# Editing a minibinder against an Hcp1 family effector

The target is an Hcp1 family type VI secretion system effector from bacteria.

Target sequence: MAIDMFLKVDGVTGESKDSNHTGWTDITSFSWGASQPGNMSVGGGGGAGKVNFNDLHVNALIDKSTTAILKHNASGKHLTKVELSICKAGGQQVEYARITLEDVLVTTVQFTGADNGDTVGVTYAFQASKVKQQYWEQTASGGKGAESSTGWNIKENREA

Starting binder, the first parent sequence: SREARYAELMRSLIDLANENKMELLDRRAKTSDVDERREIARNLATVRDHFAELRRLLKQMRRNGKISERVFRQLMAKLDRKIADGGNW

Predicted starting complex, target first:
Amino acid sequence: MAIDMFLKVDGVTGESKDSNHTGWTDITSFSWGASQPGNMSVGGGGGAGKVNFNDLHVNALIDKSTTAILKHNASGKHLTKVELSICKAGGQQVEYARITLEDVLVTTVQFTGADNGDTVGVTYAFQASKVKQQYWEQTASGGKGAESSTGWNIKENREA
Amino acid sequence: SREARYAELMRSLIDLANENKMELLDRRAKTSDVDERREIARNLATVRDHFAELRRLLKQMRRNGKISERVFRQLMAKLDRKIADGGNW
Repeated sequence: MAIDMFLKVDGVTGESKDSNHTGWTDITSFSWGASQPGNMSVGGGGGAGKVNFNDLHVNALIDKSTTAILKHNASGKHLTKVELSICKAGGQQVEYARITLEDVLVTTVQFTGADNGDTVGVTYAFQASKVKQQYWEQTASGGKGAESSTGWNIKENREA
Repeated sequence: SREARYAELMRSLIDLANENKMELLDRRAKTSDVDERREIARNLATVRDHFAELRRLLKQMRRNGKISERVFRQLMAKLDRKIADGGNW
């Protein structure tokens, strides 16, 4: 399955020409997840710890959004919102997943070099106070179907 | 050209890293607040990382043939000048 991925950084304009994501930033790959420390090997009562969401890591090609993201990384000022849209590629592009981060710190801007392409790669990492993830099932006609979603307020350690 | 695009991108990134540095240095000169000075020091360390990454990237671009030796020397000289701006920071 071919996948198209796009990043929207609030107040920042990228170079994506995708008709559904004009001005976003094209993303080549991402890494994100959540974990909860477990203590089930201890003879006492086991229990779940606080849920940890790893920083959202995205790999992209440098574009004009890189300068604004680098500025936030240098200043430490928070972004209001960062969104990653994950779509099935093709003639009818369909978003099937979205990750939304709020109150966001840019924790990493790292250049990954110019390998075989015409441009330069970059990795961004984002840490947020609130996260939301959404998933949409594909309908029989190939459109956007039923939604499943989860939200979490990391700063307050509660469902949002 | 592809080389011209790479050179323009690198000039922009070098200029921005220096702009970020100079803004932080200006803030540092204007504050005695301990917490703010600590934040500025952390942010300056991040800018040092940005300059180091840009240097590494320039060397890689030259090695991979994405920019000529002439363009590499021009950009590296610019990078060195921008790092030197603002004295010992």

Every structure, gain, loss and neutral result described here is computed, not measured.

## 1. N20V

Problem: What happens when valine replaces N20 in the binder's first helix?

Solution: Predicted affinity is lower. N20 rests against target A74, and the mutant cannot be placed reliably. Valine would seem a reasonable neighbour for alanine, so this contact does not explain the loss.

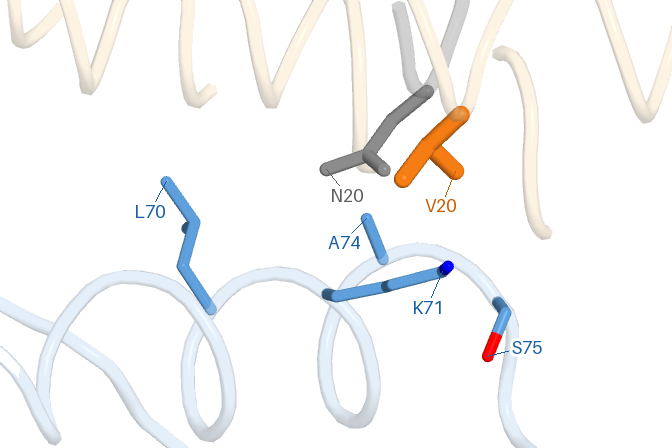
N20V near target L70, K71, A74 and S75, with the old side chain gray, the new one orange and target residues blue. Only one of the repeated predictions is pictured each time, with dashes for its possible hydrogen bonds; the text counts only contacts that most of the models share.

## 2. Y6V

Problem: How does Y6V, also in helix 1, affect the modelled complex?

Solution: Predicted affinity is about the same, and the parent sequence stays. Y6 hydrogen-bonds to the target's G117 backbone and lies against D118, T119 and V120. Its ring appears dispensable here, although the mutant's placement is uncertain.

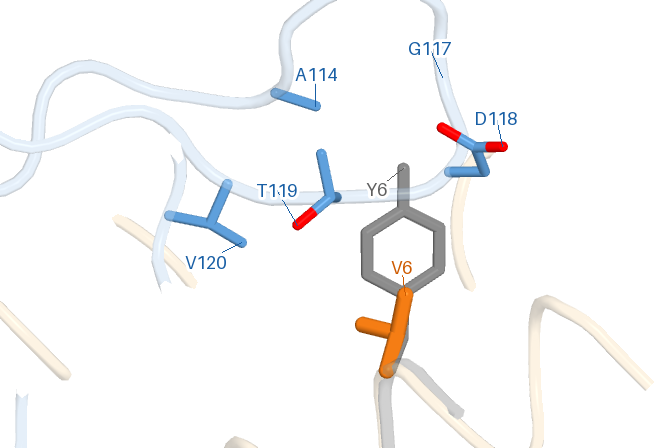
Y6V beside target G117, D118, T119 and V120.

## 3. N20D and E23N

Problem: N20D and E23N shift a negative charge along helix 1. What follows?

Solution: The pair is predicted to destabilize the complex. Binder N20 meets target A74, while binder E23 grazes target K71. Moving the acid away from lysine may be unfavorable, but no dependable structure emerges and neither edit is isolated.

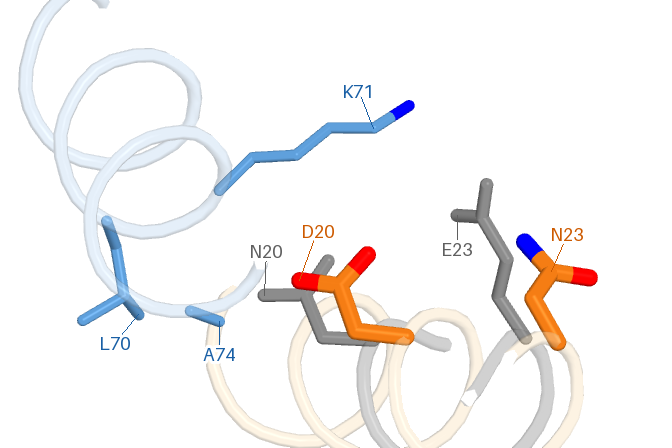
N20D and E23N with target L70, K71 and A74.

## 4. N43E

Problem: What does glutamate do in place of N43, in binder helix 2?

Solution: N43E lowers predicted affinity. The asparagine sits against target A74 and S75 and hydrogen-bonds to their backbone. The new contacts are unresolved, but an acid may be poorly suited to the carbonyls at this helix end.

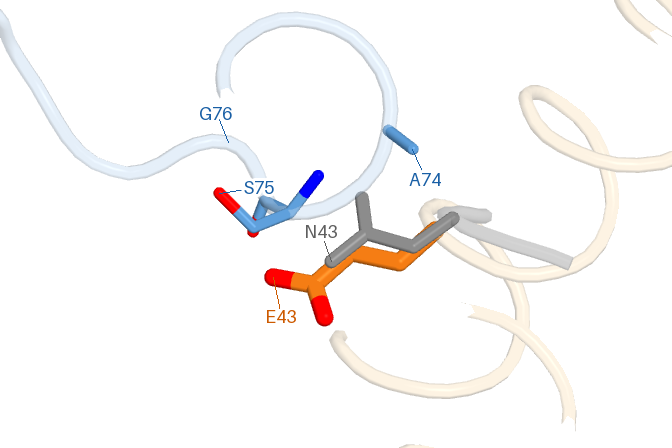
N43E near target A74, S75 and G76.

## 5. H50W and E53M

Problem: How does a mutant with the more hydrophobic H50W and E53M in helix 2 compare?

Solution: Its predicted affinity is lower. Binder H50 nestles among target L70, N73 and A74, hydrogen-bonding to N73, while binder E53 brushes target Q110 and F111. Tryptophan may disrupt the histidine's fit, but the geometry is uncertain and either edit could be responsible.

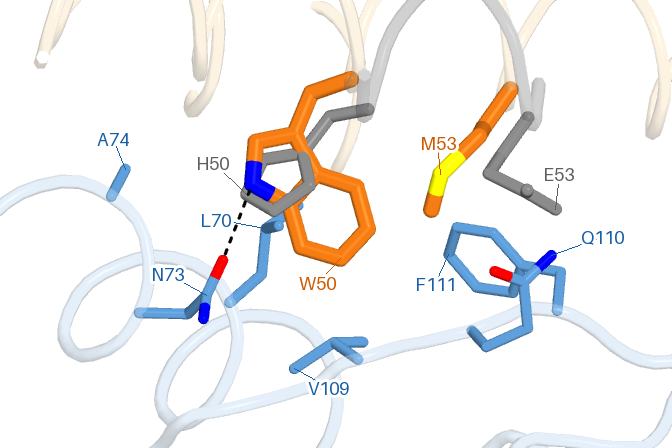
H50W and E53M facing target L70, N73, A74, Q110 and F111.

## 6. N43K

Problem: What if N43K puts a positive charge on helix 2?

Solution: Lysine is predicted to destabilize the complex, and its placement is unclear. Since both charges fare worse, losing asparagine's compact fit against target A74 and S75 probably matters more than the sign of the charge.

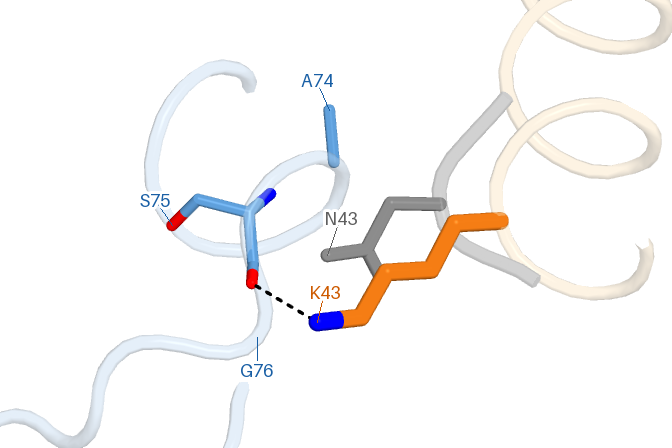
N43K beside target A74, S75 and G76.

## 7. L13F and N43P

Problem: What is the net effect of L13F in helix 1 and N43P in helix 2?

Solution: Predicted affinity is essentially unchanged, and neither edit is kept. Binder L13 touches target F111, whereas phenylalanine also reaches target I62, T66, T67 and L70. Proline loses the hydrogen bonds to target A74 and S75, only skimming A74. Elsewhere, binder S12 gains a hydrogen bond to target T67, and binder Y6 loses its bond to target G117. Gains and losses may cancel.

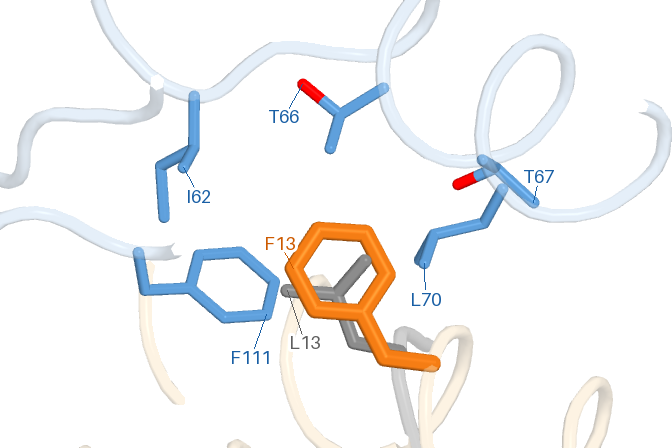
L13F among target I62, T66, T67, L70 and F111.

## 8. L13V and L54Y

Problem: L13V shrinks a helix 1 side chain, and L54Y enlarges one in helix 2. What results?

Solution: Predicted affinity falls, with no trustworthy model of the complex. Both leucines lean on target F111, so the pair may spoil the hydrophobic fit around its ring.

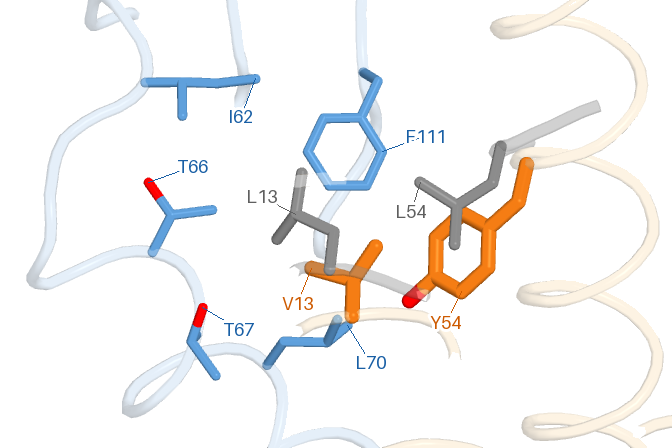
L13V and L54Y with target I62, L70 and F111.

## 9. E53V

Problem: How does E53V in helix 2 fare?

Solution: It is predicted to destabilize the complex. E53 makes only glancing contact with target Q110 and F111, and valine's contacts are unknown, so the cause is unclear. Shorter reach or weaker helix preference might contribute.

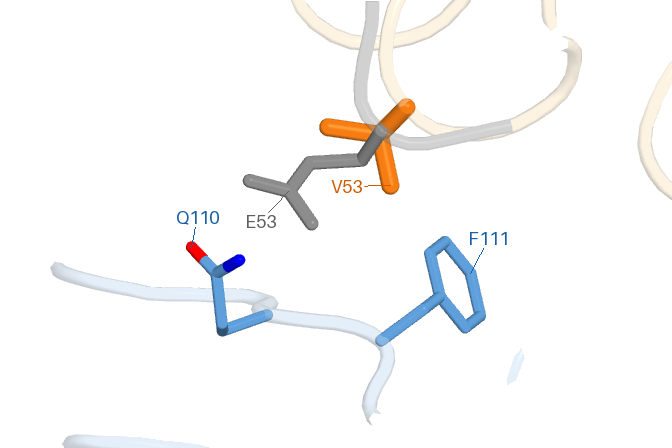
E53V opposite target Q110 and F111.

## 10. N20Y and H50L

Problem: What comes of editing both helices with N20Y and H50L?

Solution: This mutant has lower predicted affinity and no reliable placement. Leucine cannot reproduce the histidine's hydrogen bond to target N73, and tyrosine may crowd target A74, where the asparagine sits. Either could matter.

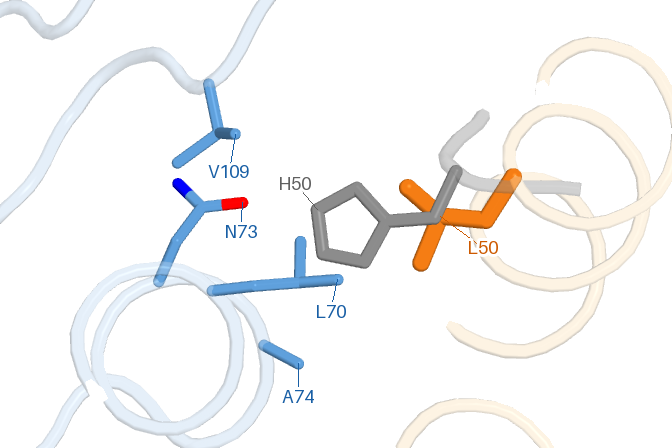
H50L near target L70, N73, A74 and V109.

## 11. N20V and N43R

Problem: How does N20V behave alongside N43R?

Solution: Predicted affinity is lower than for the parent sequence. Both asparagines touch target A74, and the new arrangement is uncertain. Arginine may fit poorly at target A74 and S75, but N20V alone already incurs a loss.

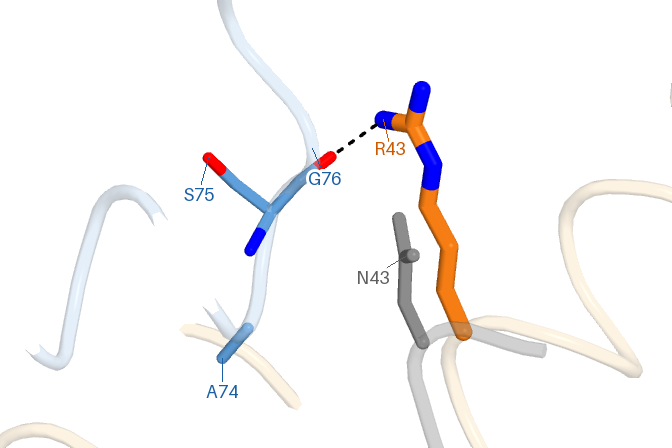
N43R next to target A74, S75 and G76.

## 12. N20W and N43W

Problem: What if both of these binder asparagines become tryptophan?

Solution: Together, N20W and N43W are predicted to destabilize the complex. No convincing structure results. The rings may be too bulky around target A74, or may forfeit binder N43's hydrogen bonds to the target backbone.

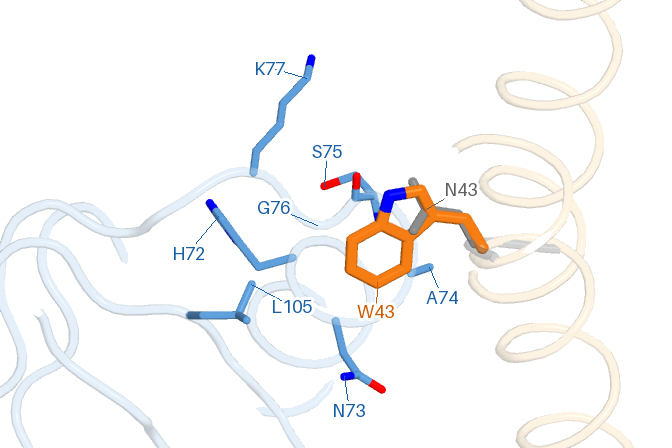
N43W, with the mutant laid onto the parent sequence's pose, near target N73, A74, S75 and G76.

## 13. T46I and L57A

Problem: What do T46I and L57A, both in helix 2, do together?

Solution: They lower predicted affinity. Binder T46 contacts target N73, and binder L57 covers target F111, G113 and V120. Alanine probably leaves that patch underfilled, although the mutant's geometry is unresolved and T46I may contribute.

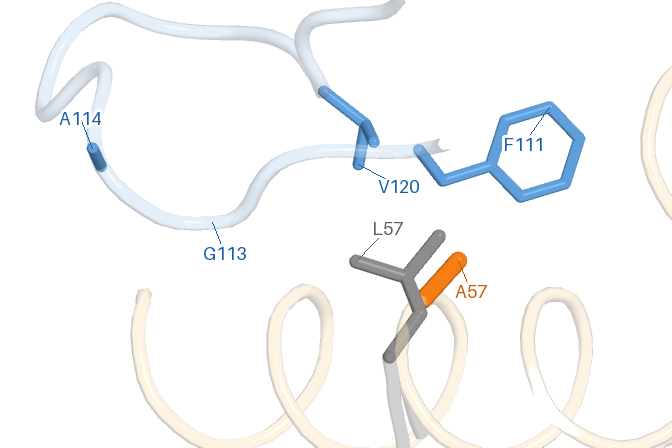
L57A over target F111, G113, A114 and V120.

## 14. N20V and K66I

Problem: What happens when N20V accompanies K66I, in a binder loop?

Solution: Predicted affinity is higher, and this mutant becomes the parent sequence. Binder V20 touches target K71 as well as A74. Binder K66 lies against target A114, whereas isoleucine lightly brushes target G117 through V120. Binder Y6 moves its hydrogen bond from the target's G117 backbone to that of V120 and meets target I62, while binder L9 reaches target D63.

Since N20V alone is unfavorable, K66I appears to make the difference, perhaps by letting helix 1 settle differently. Whether it needs V20 is untested.

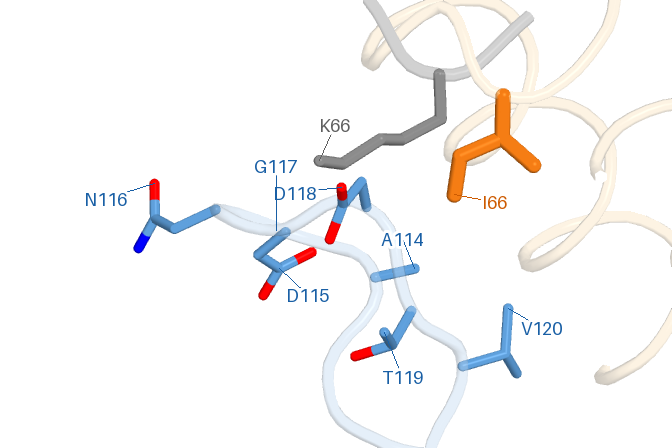
K66I alongside target A114 through V120.

## 15. L16K

Problem: L16K puts a charge in place of a helix 1 leucine. What is the effect?

Solution: Predicted affinity is far higher, and L16K joins the parent sequence. Leucine contacts target T67, L70 and K71, while lysine keeps T67 and K71 and brings its charge near the similarly positive K71. Binder H50 also loses packing against target N73 and A74. These contacts do not explain the large gain, though a flexible chain with a polar tip might suit a partly exposed site.

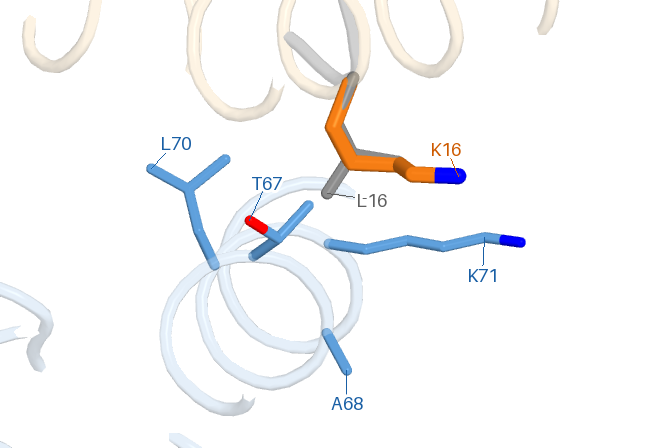
L16K beside target T67, A68, L70 and K71.

## 16. Q60S and N64D

Problem: How does replacing two helix 2 amides, through Q60S and N64D, change the prediction?

Solution: The pair is predicted to destabilize the complex greatly and is not kept. Binder Q60 and N64 both hydrogen-bond to the target's A114 backbone, and the mutant cannot be positioned with confidence. Serine may be too short, while aspartate lacks a side-chain donor and may be repelled by target D115. Their separate effects are unknown.

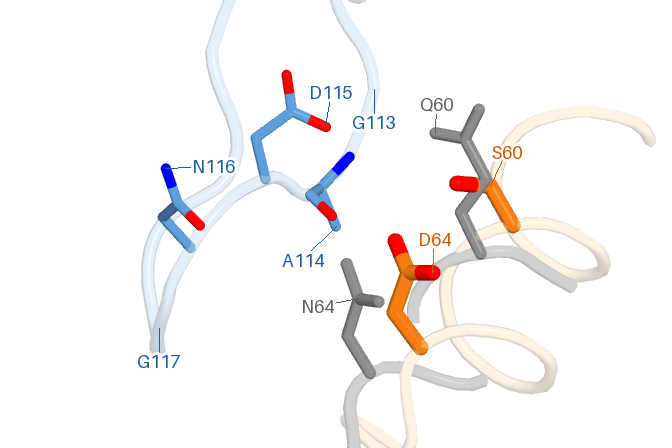
Q60S and N64D near target G113, A114, D115 and N116.

## What this target wants from a binder

The best design carries L16K, N20V and K66I. Its modelled interface is confident, and its predicted affinity is far higher than the starting binder's.

Final sequence: SREARYAELMRSLIDKANEVKMELLDRRAKTSDVDERREIARNLATVRDHFAELRRLLKQMRRNGIISERVFRQLMAKLDRKIADGGNW

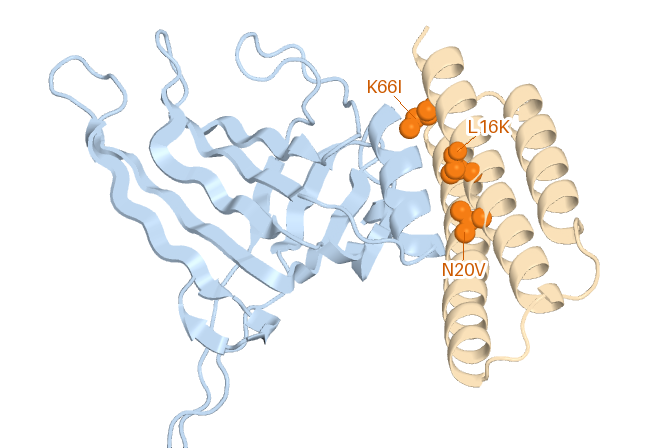
The whole final complex, with the target pale blue, the binder pale orange and side chains that differ from the start as orange spheres.

The predictions favor a hydrophobic centre, with binder L13, L54 and L57 around target F111. Phenylalanine at binder position 13 is tolerated alongside N43P.

Around this centre, they favor hydrogen-bonding side chains: binder H50 to target N73, and binder N43, E53 and the Q60/N64 pair to the target backbone at S75, F111 and A114, respectively. Lysine is strongly preferred to leucine at binder position 16, near target T67 and K71. Isoleucine at binder position 66, by the target's D118 loop, is favored together with V20.

The predictions argue against long charged residues at binder position 43, valine at 53, and N20V alone. With less certainty, because the edits come in pairs, they also discourage replacing binder H50, shrinking L13 or L57, enlarging L54, or giving up the amides at 60 and 64.